User: The target is a Toprim domain-containing protein from a Candidatus Woesearchaeota archaeon, possibly just one domain of it.

Target sequence: MNKSEIDKLILLLSKLDDLDFVIVEGVNDKKAIKNFSSVRILTTKTTAIFNVVEQIPKKSRVAILTDLDSEGKKLYSQLNSVLSQRGVIIDNRLRYFLFKNTELRQIEGLINFLDSHSP

Starting minibinder: MSEEERLEEMRRELEELEERVNEADEAGDEEELKRLNKELFALFARVYYAGGARELWYEVLESMGRVNDRIDEIRKRREEEEEEEEEEED

Structure prediction before any mutation:
């Protein structure tokens, strides 16, 4: 990963504070994101999808950062569909960047990923 | 400036920011904590590229995490107080 791509990742992480919610799967994913943002974080492994969706007001700006493996993509699709139908604004910039430009497939590995690419 | 001198300067920047964070935290000043966290994030980005600064990088990251935790705690306490006031009025 080159400097330009790392700069983009750091920028995208810094923009998480502009969102209303971030959805992750578990506690370790939440811990990883909390290093970079004070955004409210909702987890799916401790709560049914309906309860996660119910906490998100219409017109909220939300990033869905479930795992990028097959199970996490399925969960992403379910959340994206329901939230979009309710008028929630899905910010896909960080998720798409990670999928396209990195081997990172679990958000909990974000810190180790950055560490392994540090100069 | 030598690499070691640059690292020491950035370490002093972190220490100064942490003192300001402690003051803002004691005051319960959520807005100042948010402003300080942006300054910490800018320092994080600079340290990340400094080379040989891995330990300092983790220190900055840890400080950012603590500030984010404090902002979240202040927000949650405010929300709990609002819920208690509504229940008492019912």

Expert: All structures and binding outcomes here are computed, not measured.

User: Would Phe41Ala with Asn68Gly be considered an affinity-maturing change?

Expert: No, it sharply erodes predicted affinity. The binder's Phe41, on helix 2, lies against the target's Ile10, Leu13, Ser14 and Phe36, and alanine keeps no lasting contact. On helix 3, Asn68 hydrogen-bonds to the target backbone at Lys34, Asn35 and Ser38, whereas glycine only grazes Lys34. Either loss could be responsible, and the starting design remains the incumbent.

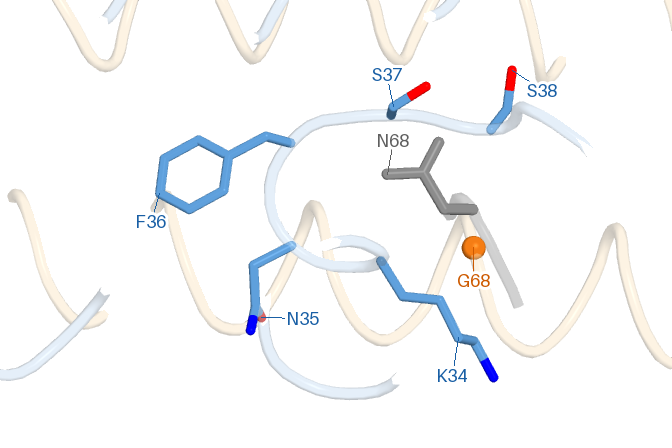
Asn68Gly beside target residues Lys34 to Ser38, with the old side chain gray, the new one orange and the target's residues blue. The close-ups each come from a single predicted structure, whose polar contacts are dashed; only those that persist from model to model count as bonds in the text.

User: Do Met64Gln, Asp69Thr and Asp72Glu, all on helix 3, undermine what the incumbent does well?

Expert: No, they are predicted to build on it, and this variant becomes the incumbent. Gln64 keeps methionine's contact with the target's Phe36, hydrogen-bonds to its backbone and also touches Asn35. Thr69 gives up a salt bridge to the target's Lys34, but the longer Glu72 pairs with both Lys30 and Lys34, where aspartate reached only Lys34. That reach may help, though no substitution is tested alone.

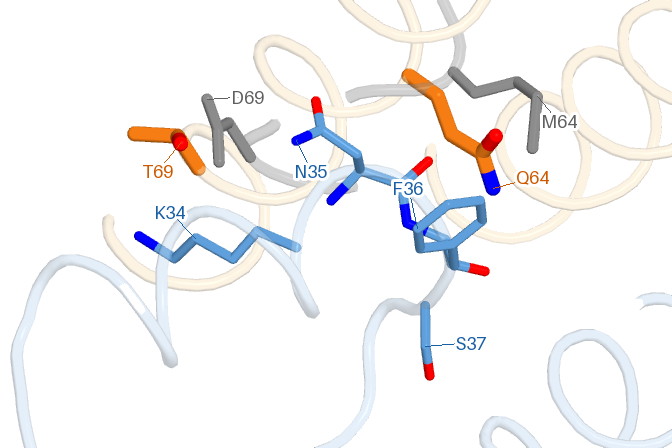
Met64Gln and Asp69Thr beside target residues Lys34, Asn35, Phe36 and Ser37.

User: What happens to binding in the variant with Phe41Leu, Phe44Leu and Arg75Tyr?

Expert: It is predicted to drop steeply. Leu41 still meets the target's Ile10 and Ser14 but misses Leu13 and Phe36, while Leu44, also on helix 2, preserves its Phe36 contact. On helix 3, Tyr75 trades arginine's hydrogen bond to the target's Ser38 backbone for contact with Arg40. Leucine may be too small to replace the ring at 41.

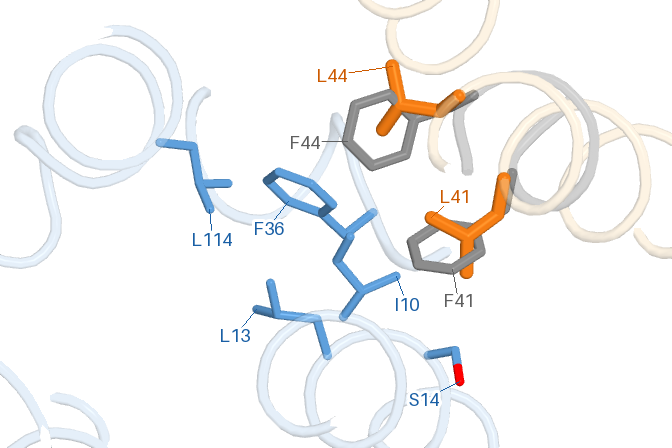
Phe41Leu and Phe44Leu with target residues Ile10, Leu13, Ser14, Phe36 and Leu114.

User: Assuming a variant with Tyr48Phe and Leu61Phe were built, would it beat the incumbent?

Expert: Probably not; it is predicted to fall short. Tyr48, on helix 2, hydrogen-bonds to the target backbone at Leu114, His117 and Ser118. Phenylalanine keeps the surrounding packing but has no hydroxyl, and those bonds vanish, a plausible cause. Phe61, on helix 3, retains leucine's contacts with the target's Asn35, Phe36 and Ile111, although nearby Gln64 loses its hold.

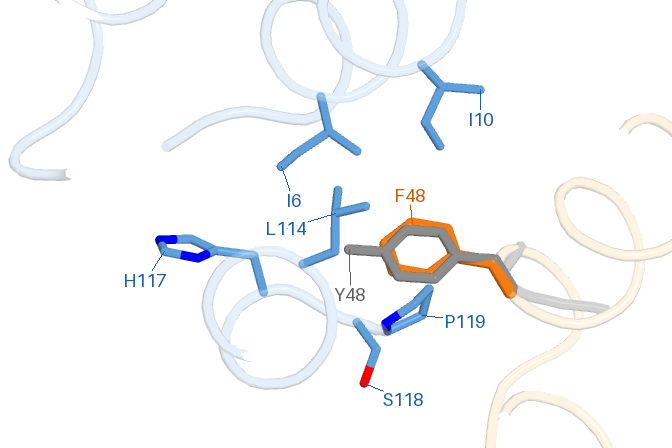
Tyr48Phe among target residues Ile6, Ile10, Leu114, His117, Ser118 and Pro119.

User: Would Phe41Glu with Arg75Asn count as affinity maturation?

Expert: No, predicted affinity erodes badly. Glu41 hydrogen-bonds to the target's Ser14, but abandons the hydrophobic packing and brings a negative charge close to Asp17, which probably repels it. The short Asn75 loses arginine's bond to the target's Ser38 backbone.

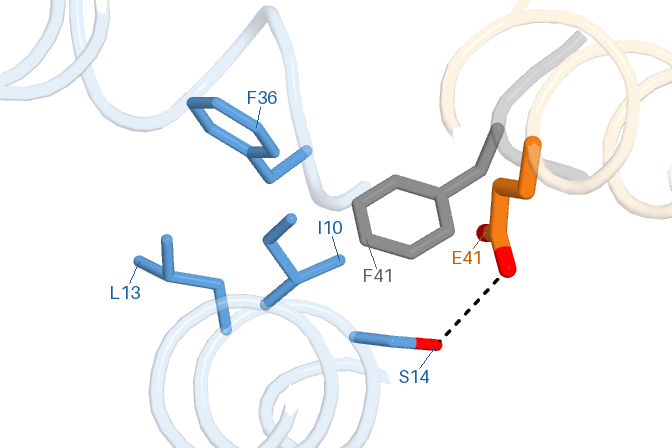
Phe41Glu facing target residues Ile10, Leu13, Ser14 and Phe36.

User: Do Ala45Gly and Glu62Trp undermine the incumbent's strengths?

Expert: Yes, they weaken predicted binding. Ala45, on helix 2, only brushes the target's Ile10, and Glu62, on helix 3, only brushes Asn35. Neither replacement keeps a stable contact, and the binder's Leu61 and Gln64 lose their packing with Asn35. Such marginal positions explain little directly, though glycine may loosen the helix.

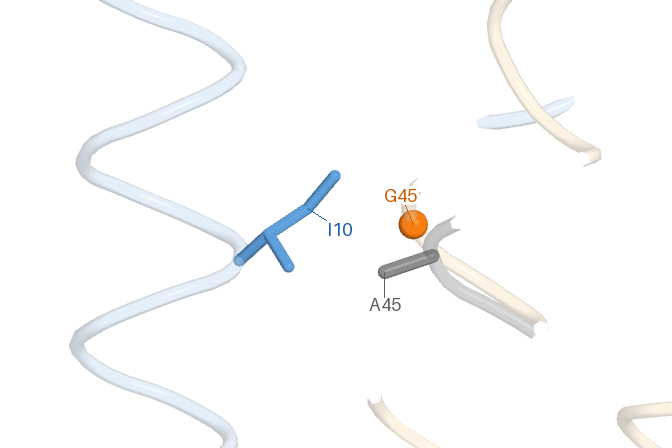
Ala45Gly next to the target's Ile10.

User: What happens to binding with Lys38Tyr and Phe44Arg, both on helix 2?

Expert: It likely falls a long way, and the prediction finds no reliable binding arrangement. In the incumbent, Lys38 sits at the edge of the target's Asp17 and Phe44 rests against Phe36. Removing a positive charge near an acid, or adding one on a hydrophobic surface, could hurt, but there are no trustworthy new contacts to check.

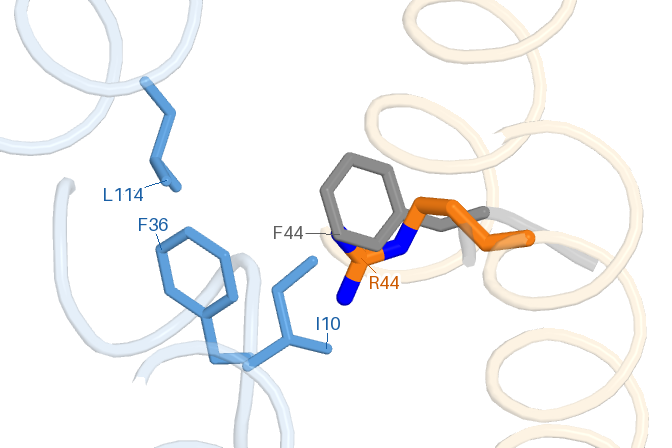
Phe44Arg with target residues Ile10, Phe36 and Leu114.

User: If a variant with Phe41Val and Leu61Trp were built, would it outdo the incumbent?

Expert: Probably not; it is predicted to fall far short. Val41 only skims the target's Ile10, Ser14 and Phe36, while Trp61 keeps leucine's partners and adds a hydrogen bond from its backbone to Asn35. Together with the alanine, leucine and glutamate variants, this suggests that position 41 needs a large hydrophobic ring.

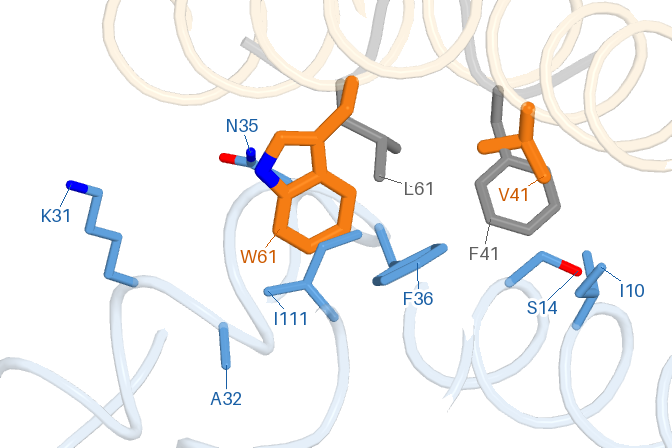
Leu61Trp and Phe41Val with target residues including Ile10, Ser14, Asn35, Phe36 and Ile111.

User: Would Glu72Tyr with Arg75Gln mature affinity?

Expert: No, predicted affinity declines. Tyr72 leans on the target's Arg40 and forfeits the salt bridges to Lys30 and Lys34. Gln75 hardly reaches the target's Ser38, whose backbone arginine bonded. The new aromatic contact apparently cannot make up for these polar ones.

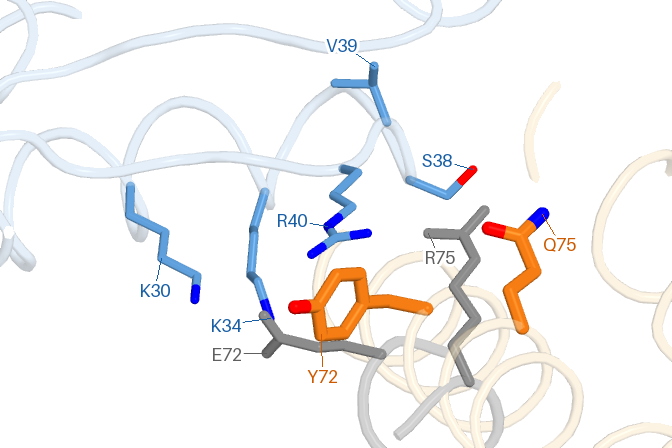
Glu72Tyr and Arg75Gln near target residues Lys30, Lys34, Ser38, Val39 and Arg40.

User: Do the binder substitutions Lys34Phe, Phe44Val and Thr69Tyr undercut the incumbent?

Expert: Yes, the prediction is for weaker binding. On helix 2, Phe34 loses lysine's faint contact with the target's Ser38, and Val44 no longer reaches Phe36. Tyr69 lies along the target's Lys30 and Lys34, more contact than threonine made. However, the binder's Phe41 slips off Leu13, and Tyr48 and Tyr49 off Ile10, so thinner hydrophobic packing may outweigh that gain.

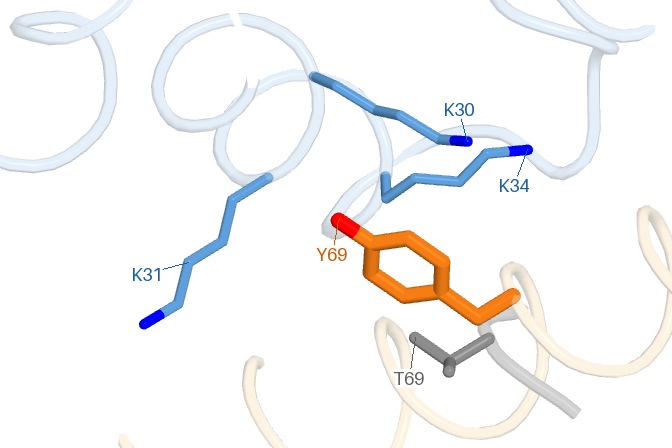
Thr69Tyr beside target residues Lys30, Lys31 and Lys34.

User: What happens to binding in the variant with Tyr49Ala, Gln64Lys and Glu72Asp?

Expert: It is expected to go down. Tyr49, on helix 2, hydrogen-bonds to the target's Asp7 and touches Ile10, whereas alanine just grazes Pro119. Lys64 reproduces glutamine's contacts. The shorter Asp72 keeps the salt bridge to the target's Lys34 but misses Lys30, which again hints that reach matters, though the substitutions cannot be separated.

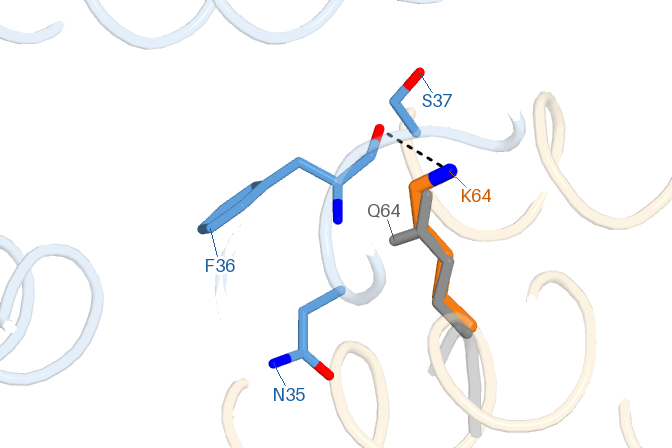
Gln64Lys beside target residues Asn35, Phe36 and Ser37.

User: Would a variant with Asn37Glu, Glu72Leu and Arg75Thr beat the incumbent?

Expert: Probably not; its predicted binding is weaker. The binder's Asn37, on helix 2, hydrogen-bonds to the target's Asp17, and glutamate turns that into an encounter between like charges. Leu72 touches the target's Lys34, Ser38 and Arg40 but cannot form salt bridges, and Thr75 loses the Ser38 backbone bond. Each could contribute.

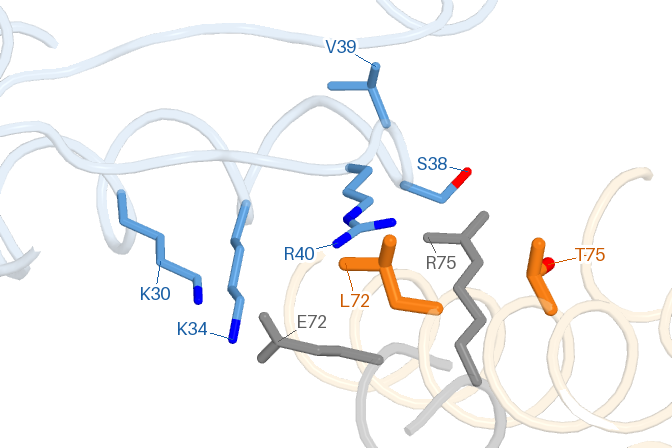
Glu72Leu and Arg75Thr near target residues Lys30, Lys34, Ser38, Val39 and Arg40.

User: Would Lys34Glu with Gln64Asn in the binder be an affinity-maturing change?

Expert: Yes, it matures predicted affinity, and this variant becomes the incumbent. Glu34 hydrogen-bonds to the target's Ser38, which lysine scarcely contacted. Asn64 gives up glutamine's packing and its bond to the target's Phe36 backbone, and bonds to the Asn35 backbone instead. Either may account for the gain, but contact between position 64 and Phe36 appears dispensable.

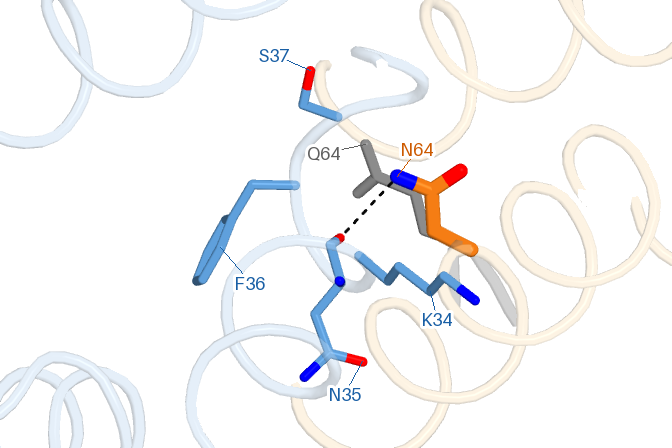
Gln64Asn beside target residues Lys34, Asn35, Phe36 and Ser37.

User: Do Tyr49Arg, Asn64Glu and Asn68Thr undermine what this incumbent does well?

Expert: Yes, severely in the prediction, which yields no dependable complex. In the incumbent, Tyr49 bonds to the target's Asp7, Asn64 to the Asn35 backbone, and Asn68 to the backbone of Lys34 and Ser37. Charged glutamate cannot donate a hydrogen bond as an amide does, and threonine is shorter than asparagine, so losing those backbone bonds is a possible, unconfirmed explanation.

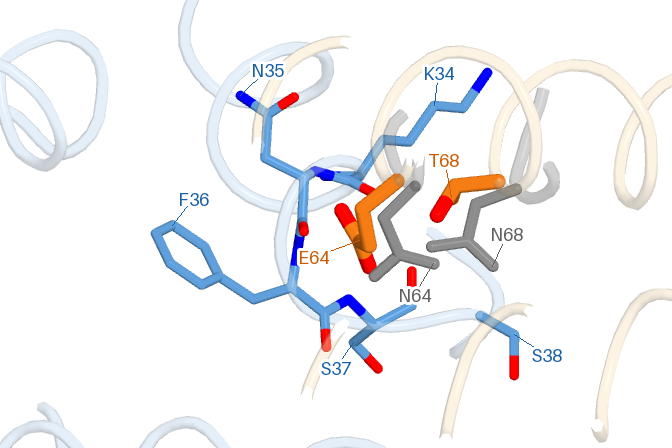
Asn68Thr and Asn64Glu, laid onto the earlier design's pose, beside target residues Lys34 to Ser38.

User: What happens to binding with Tyr58Leu and Asn64Ser?

Expert: It likely stays put in the prediction, so the incumbent stands. Tyr58, on helix 3, lies against the target's Ile111 and Asp115 and hydrogen-bonds to the latter, while leucine only brushes Ile111. Ser64 keeps the bond to the target's Asn35 backbone. A small donor seems sufficient at 64, and Tyr58 may contribute less than its contacts suggest.

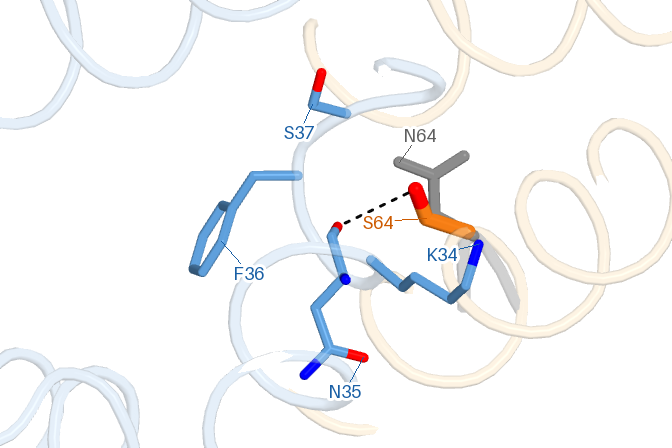
Asn64Ser beside target residues Lys34, Asn35, Phe36 and Ser37.

User: Assuming a variant with Tyr49Leu and Gly51Thr were built, would it beat the incumbent?

Expert: Probably not; they are predicted to be even, and the incumbent stays. Leu49 loses tyrosine's hydrogen bond to the target's Asp7 and only skims Ile6, Asp7 and Pro119. Thr51, in a binder loop, grazes the target's Pro119 as glycine did, while the binder's Trp57 gains a bond to Ser118. Tyr49 thus looks replaceable, which points toward the accompanying substitutions in the earlier losses involving it.

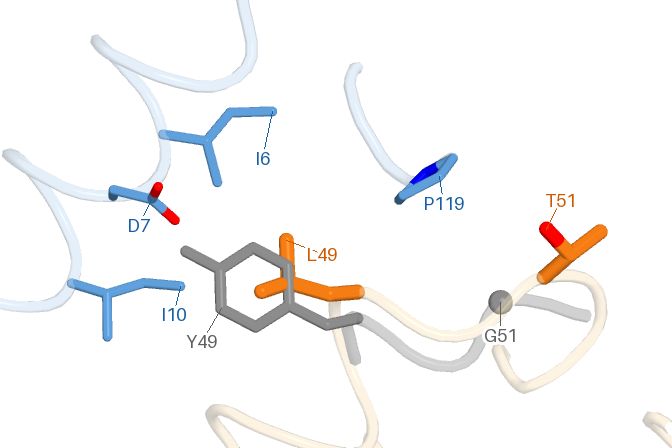
Tyr49Leu and Gly51Thr near target residues Ile6, Asp7, Ile10 and Pro119.

User: Which design is best overall?

Expert: The one carrying Lys34Glu, Met64Asn, Asp69Thr and Asp72Glu relative to the start. It is predicted to bind better than the starting design, with a confidently modelled interface.

Final sequence: MSEEERLEEMRRELEELEERVNEADEAGDEEELERLNKELFALFARVYYAGGARELWYEVLESNGRVNTRIEEIRKRREEEEEEEEEEED

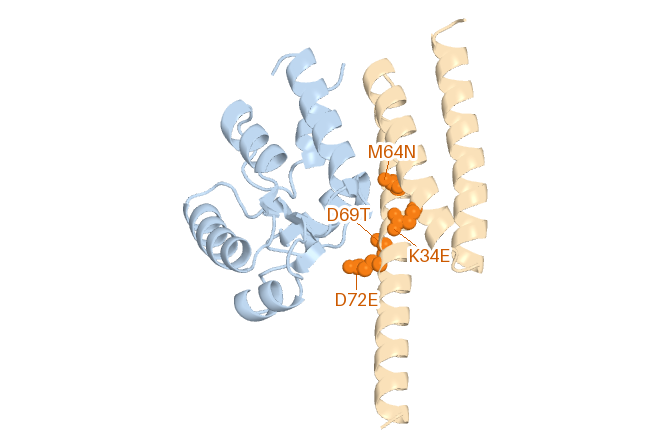
The whole final complex, with the target pale blue, the binder pale orange and side chains that differ from the start as orange spheres.

User: What does this target want from a binder?

Expert: The predictions favor an aromatic core on helix 2, though every substitution was tested in combination. Phe41 covers the target's Ile10, Leu13, Ser14 and Phe36, and every variant replacing it fares far worse. Phe44 adjoins it, and Tyr48 supplies both packing and a hydroxyl for the target backbone around Leu114 to Ser118. On helix 3, Leu61 meets the target's Asn35 and Phe36, with no sign that more bulk helps. The binder's Arg54 and Trp57 contact the target's Asp115 but remain untested.

Around that core, the predictions favor hydrogen-bond donors for the target backbone from Lys34 to Ser38: asparagine or serine at binder position 64, asparagine at 68 and arginine at 75. They also favor glutamate at 72, long enough to reach the target's Lys30 and Lys34, and possibly glutamate at 34 for Ser38. Positions 49 and 58 appear to tolerate leucine. They disfavor shrinking or charging the aromatic core, placing acids near the target's Asp17, and trading salt bridges or backbone hydrogen bonds for extra bulk.